User: The target is a bacterial type II toxin-antitoxin system MqsA family antitoxin: MSKKKRCAICGGVKKKSIQTVDRHWGDKLLIFEDVPVEVCTECGEVWLCPETVETMEKVVKSGRAPEKTIPIPVWSMKKHLQPV

The starting design is a 93-residue minibinder: VSGLSYAEGRAAVAEFINENSYEPSSPQSPEAIERMAKNISADLIDEFGDDRALEYGAEIFEEAAERYESTRDTNREVARIIREERREYAAAN

This is the structural model for those sequences.
């Protein structure tokens, strides 16, 4: 019988949760709300199963309009880092 | 996956991988990817008991890299490392 396995990075126990997940997608940053995830209780890493990733890919590739969009502030560090 | 056809063994490994949520939500350092792939390889050996599970796992991650843009680089590297683990496992057993 298959058993739940531990976090592949630190070996901690994972726990199911529903979270908002941001992902880089080529040059875009996308946000997915209400995502079923597993979170490592030791290191906090968030894990997705392949079925979830496949669904996210299909939704994005379908061309379906997102439920909402939000503005994201962007800073250029060239203007804020000082040459010594 | 002894005693299973190729198709049956691939499906069993795919189901195991799907149930275990091995896709990180965020980018990972090369060191973290190596640890992931080694731990996934150990999980596959523990579950299935033979090195064919490692080859099937590598195929599944490589196919995910070809299919899913968002996870391409990570999945490709995981597949590569799993095949290295298979070679080491076969040499030791």
């Amino acid at each position: 019988m298959s058993k739940k396995k531990r976090c592949a990075i630190c070996g901690g126990v994972k726990k199911k949760s529903i979270q908002t997940v941001d992902r880089h997608w080529g040059d875009k940053l996308l946000i997915f709300e209400d995502v079923p995830v597993e979170v490592c209780t030791e290191c906090g890493e968030v894990w997705l199963c392949p079925e979830t990733v496949e669904t996210m890919e299909k939704v994005v590739k379908s061309g379906r309009a997102p439920e909402k969009t939000i503005p994201i502030p962007v800073w250029s560090m060239k203007k804020h880092l000082q040459p010594v | 996956v002894s005693g299973l056809s190729y198709a049956e063994g691939r499906a069993a490994v795919a189901e195991f991988i799907n149930e275990n949520s091995y896709e990180p939500s965020s980018p990972q350092s090369p060191e973290a990817i190596e640890r992931m792939a080694k731990n996934i390889s150990a999980d596959l050996i523990d579950e299935f008991g033979d090195d064919r599970a490692l080859e099937y796992g590598a195929e599944i991650f490589e196919e995910a890299a070809e299919r899913y843009e968002s996870t391409r680089d990570t999945n490709r590297e995981v597949a590569r490392i799993i095949r290295e683990e298979r070679r080491e496992y076969a040499a030791a057993n």

Where does it sit on the target?

Reply: The binder loop from S21 to Q28 runs along target E45 to C49, making backbone hydrogen bonds with target V46 and L48. Binder helices 1 and 2 meet target K5, A8 and I9, while the loop after helix 3 reaches target R23, W25 and the helix bearing V53 and E57. All structures and outcomes here are model predictions, with no experimental test behind them.

User: Taking the starting design as the current lead, what do Y22N and A32V do?

Reply: The pair is predicted to weaken binding. Binder Y22, in the central loop, rests against target A8, and A32 in helix 2 grazes target I9. The variant cannot be placed reliably, so its contacts are unknown. Losing the aromatic ring may cost packing, but the two swaps cannot be judged separately.

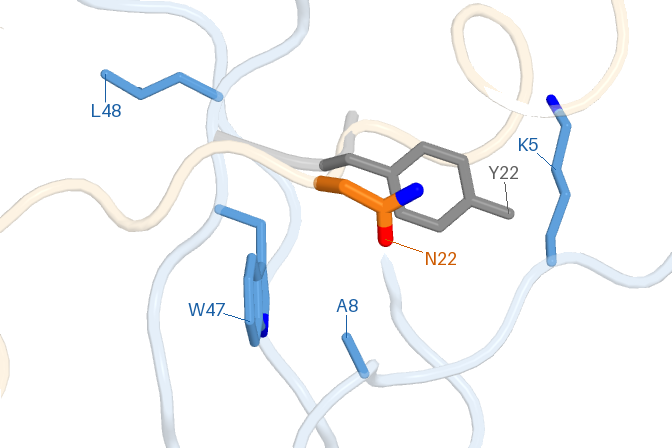
Y22N near target K5, A8, W47 and L48, with the old side chain gray, the new one orange and target residues blue. In every panel, a dashed line is a polar contact in that particular model; the discussion ignores those that don't recur across predictions.

User: What about R35F with D43W, both in helix 2?

Reply: This variant is disfavored by the calculation. F35 lies against target I9, which the arginine only brushed, and W43 trades the aspartate's contact with target K5 for target R6 and A8. Elsewhere, hydrogen bonds to target R23 and E54 disappear. The added packing may not repay those losses and the removal of an acid near a lysine.

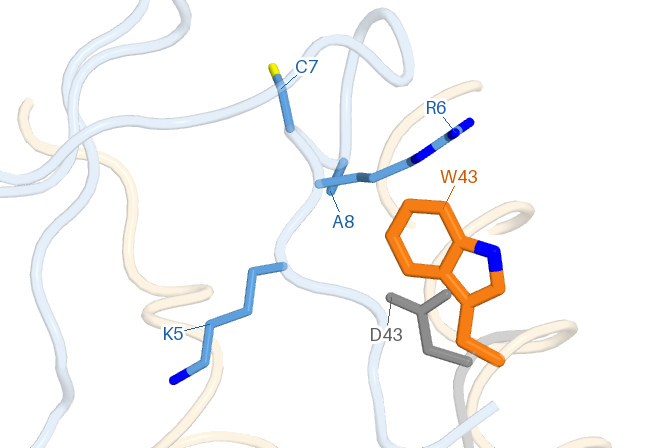
D43W with target K5, R6, C7 and A8.

User: And F16W with D43V?

Reply: That is a predicted loss. Binder F16 in helix 1 and D43 both touch target K5, whereas neither replacement keeps a steady target contact. Binder N18 gains contacts, but the lysine is left with fewer partners, which plausibly contributes.

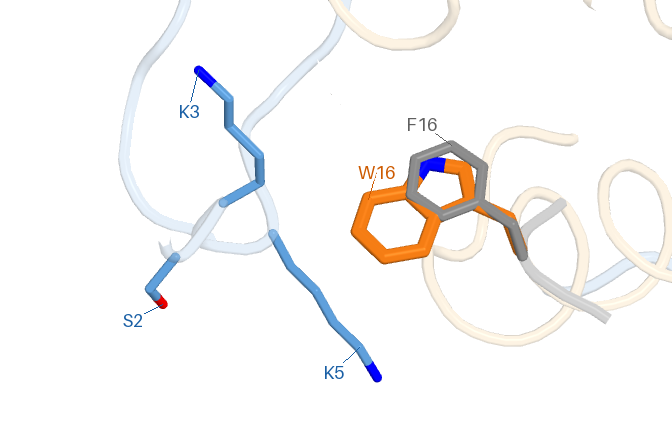
F16W with target S2, K3 and K5.

User: How do P24Y and E47Y fare?

Reply: Binding is predicted to weaken. Binder P24 sits against target W47, and its backbone hydrogen-bonds to target R23. In the variant the binder shifts, and Y24 merely skims target P50. Position 47 in helix 2 loses its faint contact with target S2. Neither new ring seems to find a useful surface.

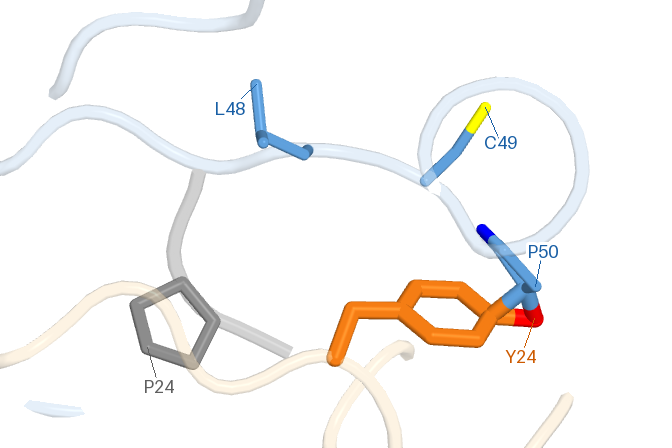
P24Y near target L48, C49 and P50, with the old binder laid onto the new pose.

User: What happens with E69A and S70K, in the loop after helix 3?

Reply: The calculation strongly disfavors them. Both original residues hydrogen-bond to target E57 through their backbones, and the S70 side chain bonds to target R23 and E57 beside W25. No dependable pose emerges for the variant. A long, positive lysine may be unwelcome next to that arginine, though E69A could also contribute.

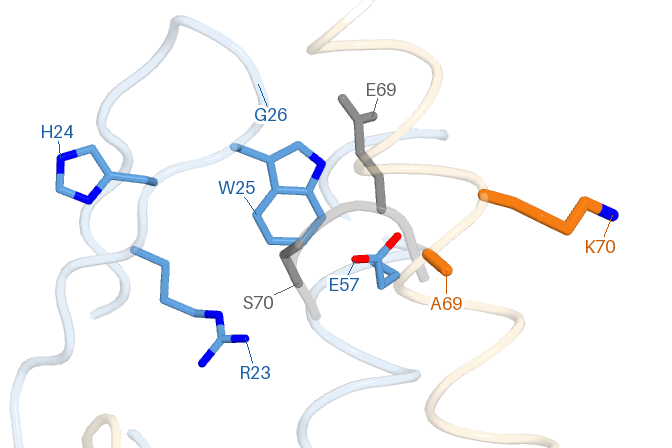
S70K and E69A laid onto the earlier pose, near target R23, W25 and E57.

User: What does R35M do alone?

Reply: Predicted binding is about unchanged, so the current lead stays. Methionine makes fuller contact with target I9 than arginine does, while binder S25 loses a backbone hydrogen bond to target R23. The extra nonpolar contact brings no evident net benefit.

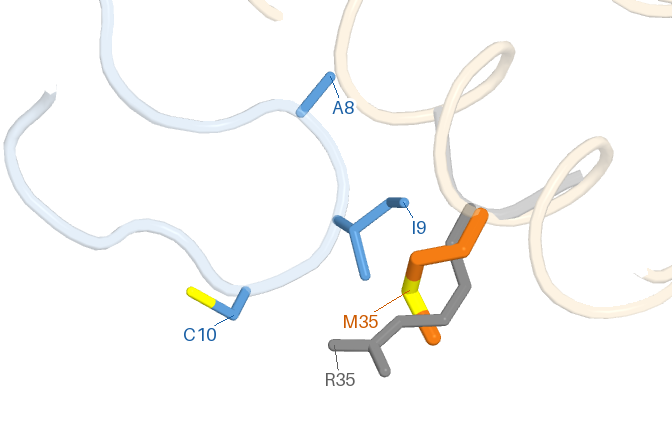
R35M with target A8, I9 and C10.

User: What about S21V and Q28N in the central loop?

Reply: They give a large predicted loss. Binder S21 hydrogen-bonds to target E38 and nestles against target W47, L48 and C49, while Q28 bonds to target E45. Valine removes a hydroxyl and asparagine shortens the amide's reach. Either might matter, but the variant's placement is too uncertain to tell.

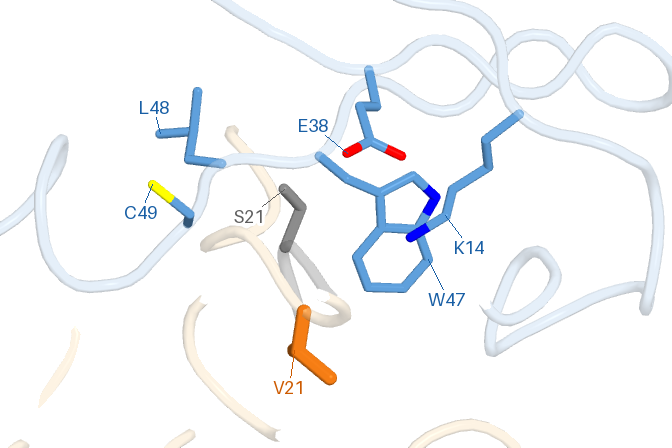
S21V laid onto the earlier pose, near target K14, E38, W47, L48 and C49.

User: And S21I with E23L?

Reply: These are predicted to weaken binding greatly. Binder E23 pairs its backbone with target L48 and lies against target L48 and V53. The variant has no trustworthy pose. Isoleucine branches close to the backbone and may strain the loop, while leucine removes a charge, so the cause remains open.

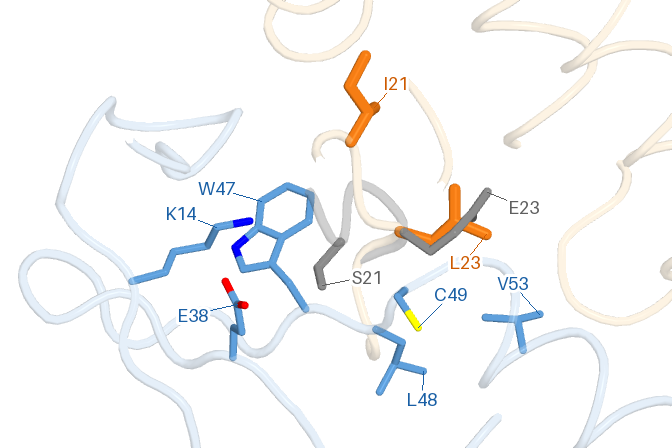
E23L and S21I with target E38, W47, L48 and V53.

User: What do A32I and T71F do?

Reply: They are predicted to strengthen binding, and this variant becomes the current lead. Both old residues hardly reach the target. Now I32 rests on target I9, and F71, in the loop after helix 3, fits against target R23, W25, L48 and V53. Larger nonpolar side chains seem to outweigh lost hydrogen bonds to target E54 and E57, although neither swap can be credited alone.

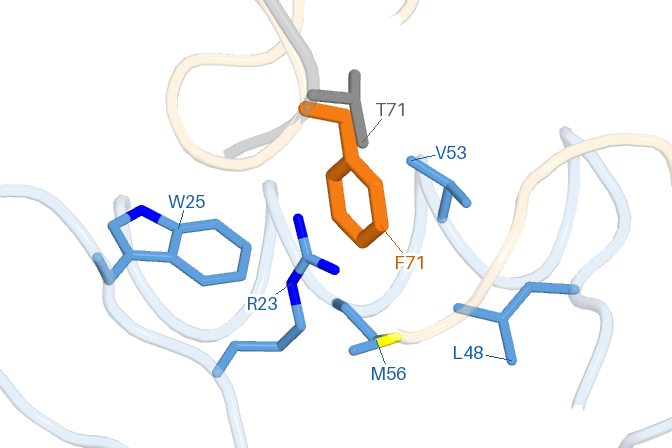
T71F with target R23, W25, L48, V53 and M56.

User: How does F16E fare on that background?

Reply: It is disfavored by the calculation. Glutamate replaces the ring's packing against target K5 with a salt bridge and adds a hydrogen bond to target S2. However, binder D46 loses its own bridge to that lysine, and binder N18 and N20 lose hydrogen bonds. The new charge pair may simply displace an existing one.

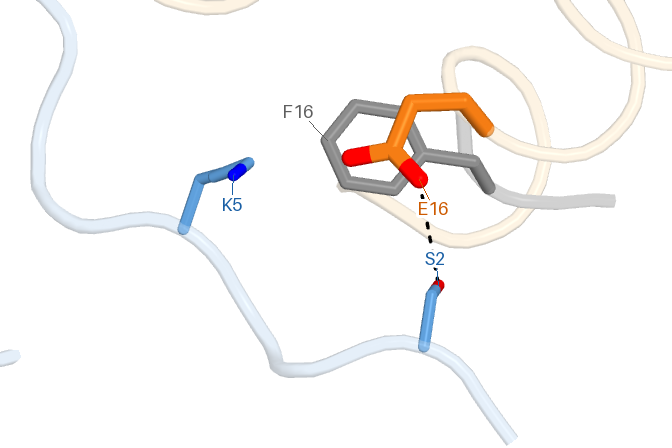
F16E with target S2 and K5.

User: What about Y68N with F71E?

Reply: This is a predicted gain, so the current lead now carries I32, N68 and E71. Loop residue N68 keeps the tyrosine's contacts with target V53 and E57 but not E54, and E71 gives up the phenylalanine's packing, only grazing target R23. Those local losses do not explain the gain. New backbone hydrogen bonds, from binder E19 to target K4 and binder Y22 to target L48, suggest better seating elsewhere.

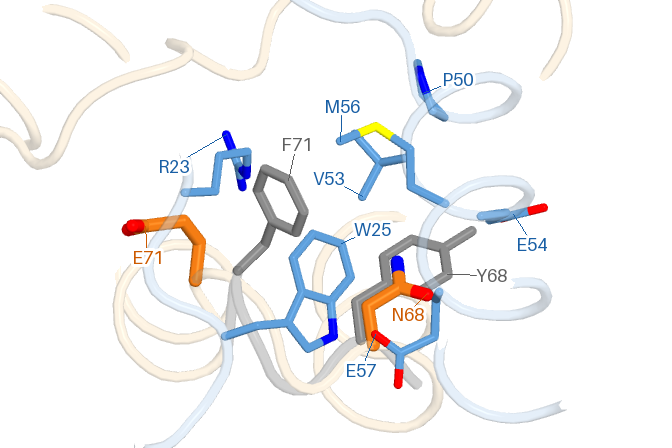
Y68N and F71E with target R23, W25, V53, E54 and E57.

User: And N18F with E23D?

Reply: A large loss is predicted. In the current lead, N18 in helix 1 hydrogen-bonds to target E51, and E23 has a salt bridge to target R23. Phenylalanine cannot make those side-chain hydrogen bonds, and aspartate may be too short for the bridge. Without a reliable pose for the variant, both explanations are tentative.

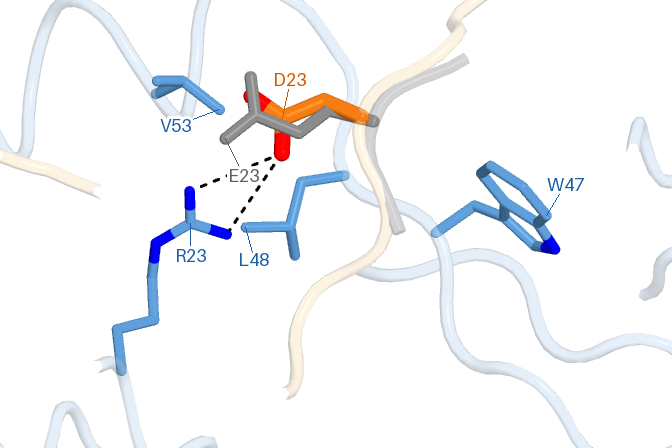
E23D with target R23, W47, L48 and V53.

User: What happens with F16V and D46I?

Reply: The pair is strongly disfavored by the calculation. Binder F16 leans on target K5, and D46 in helix 2 forms salt bridges with target K3 and K5. Neither replacement holds a steady contact. This positive stretch of the target probably suits a ring and an acid better than two branched aliphatic residues.

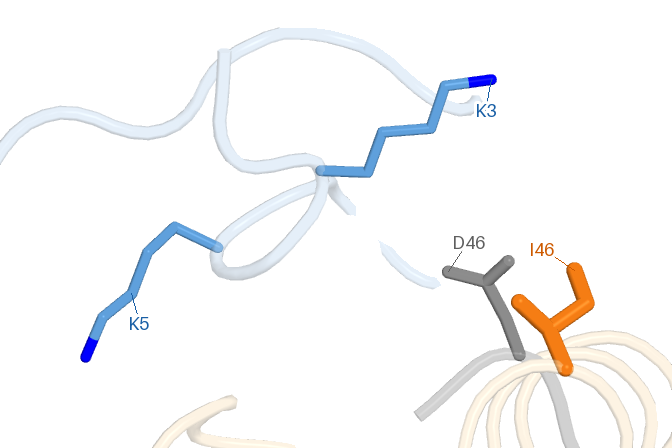
D46I with target K3 and K5.

User: What does P24Y do by itself?

Reply: It is predicted to weaken binding sharply. Tyrosine keeps the backbone bond to target R23 and the contact with target W47, but loses target E45. Nearby, binder E23 loses its salt bridge, and binder S21 and Y22 lose backbone hydrogen bonds. Proline's rigid ring probably shapes the loop for its neighbors.

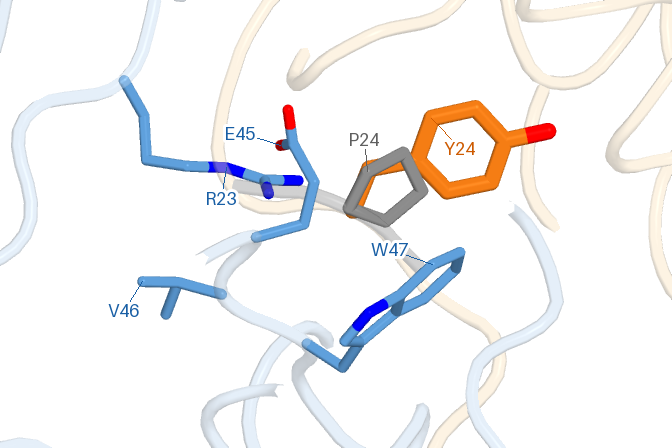
P24Y with target R23, E45, V46 and W47.

User: How about I32M and I40W in helix 2?

Reply: The result is a large predicted loss. M32 still touches target I9, and position 40 remains at the fringe of target A8, so the local contacts explain little. Helix 1 exchanges hydrogen bonds with target K4, K5 and E51 for new bonding to target K14. Perhaps the bulky tryptophan disturbs how the binder's helices sit together.

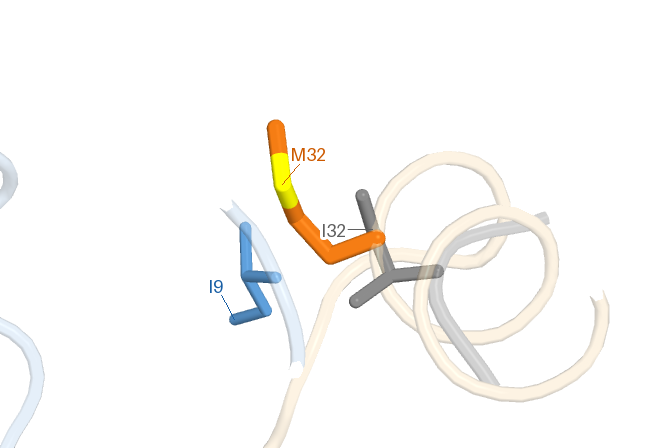
I32M with target I9.

User: And S21N with S25A?

Reply: The calculation disfavors this variant heavily. N21 keeps the serine's packing but loses hydrogen bonds to target K14 and E38. A25 retains its backbone bonds but lacks the hydroxyl that bonds to the backbone of target V46. The lost polar contacts may be responsible, though each swap's share is unknown.

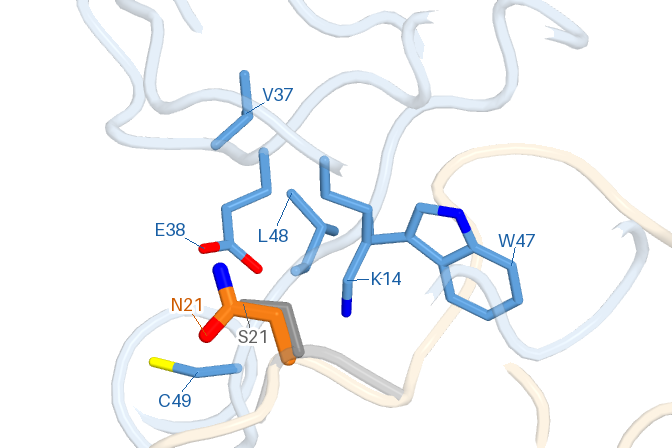
S21N with target K14, V37, E38, W47, L48 and C49.

User: What do S21Y and M36W do?

Reply: Predicted binding is much weaker. Binder S21 and M36, the latter in helix 2, both touch target W47, and M36 also meets target A8 and I9. The variant cannot be positioned with confidence. Two large rings might crowd the same patch.

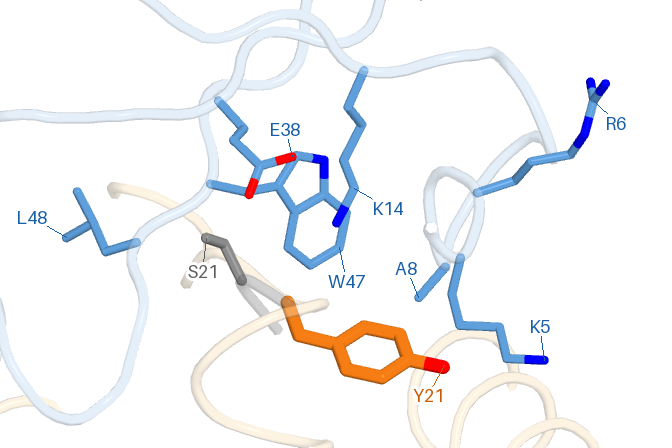
S21Y laid onto the earlier pose, near target K5, K14, E38, W47 and L48.

User: What about R67K in helix 3?

Reply: It is essentially neutral in the calculation and is not carried forward. Lysine preserves the salt bridge to target E54 and the backbone bond to target K61, adding some packing against that glutamate. Either positive side chain appears to serve.

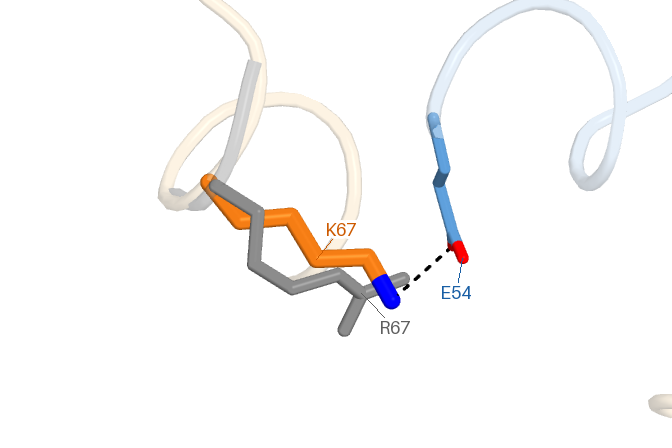
R67K with target E54.

User: And S21F?

Reply: This swap is favored by the calculation and joins the current lead. Phenylalanine gives up the hydrogen bonds to target K14 and E38, keeps contact with target E38, W47, L48 and C49, and extends to target V37. A flat nonpolar ring may cover this surface well enough to repay the lost bonds. Valine, isoleucine, asparagine and tyrosine each came with a second swap, so their predicted losses never established that serine is required.

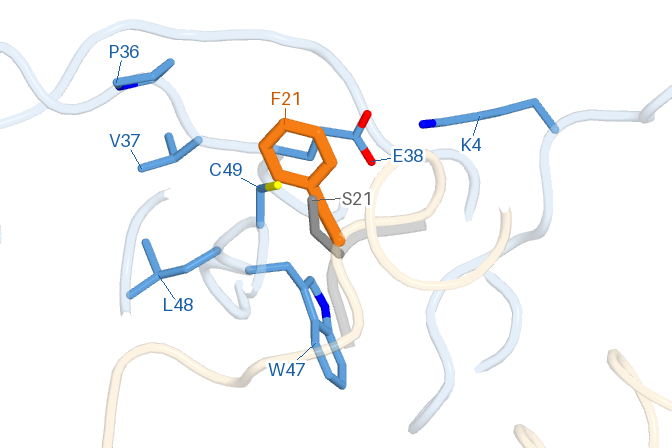
S21F with target V37, E38, W47, L48 and C49.

User: Which design comes out best overall?

Reply: The variant carrying S21F, A32I, Y68N and T71E is strongly favored over the start, and its interface is predicted with confidence.

Its sequence is: VSGLSYAEGRAAVAEFINENFYEPSSPQSPEIIERMAKNISADLIDEFGDDRALEYGAEIFEEAAERNESERDTNREVARIIREERREYAAAN

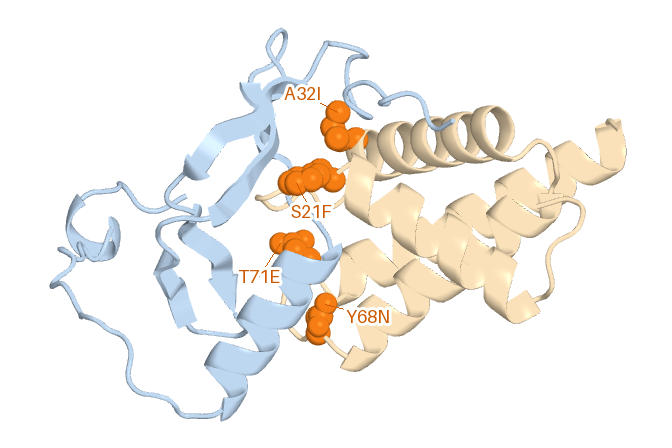
The final complex, with the target pale blue, the binder pale orange and side chains that differ from the start as orange spheres.

User: What does this target want from a binder?

Reply: The predictions favor a central loop whose backbone pairs with target V46 and L48. The clearest preferences, from single swaps, are phenylalanine over serine at binder position 21, proline over tyrosine at 24, and phenylalanine over glutamate at 16, beside target K5. At binder position 67, either arginine or lysine suits target E54.

Paired swaps give less certain support for keeping binder E23 opposite target R23, D46 opposite target K5, the N18 amide near target E51, and small hydroxyl side chains at binder positions 25 and 70. They also favor binder I32 against target I9, and the polar pair N68 and E71 over two aromatic residues.

The calculations argue against stripping partners from target K5, removing the loops' polar contacts without compensating packing, and adding bulk indiscriminately: every variant that introduces a tryptophan is disfavored. A new contact seems most useful when the rest of the interface stays well seated.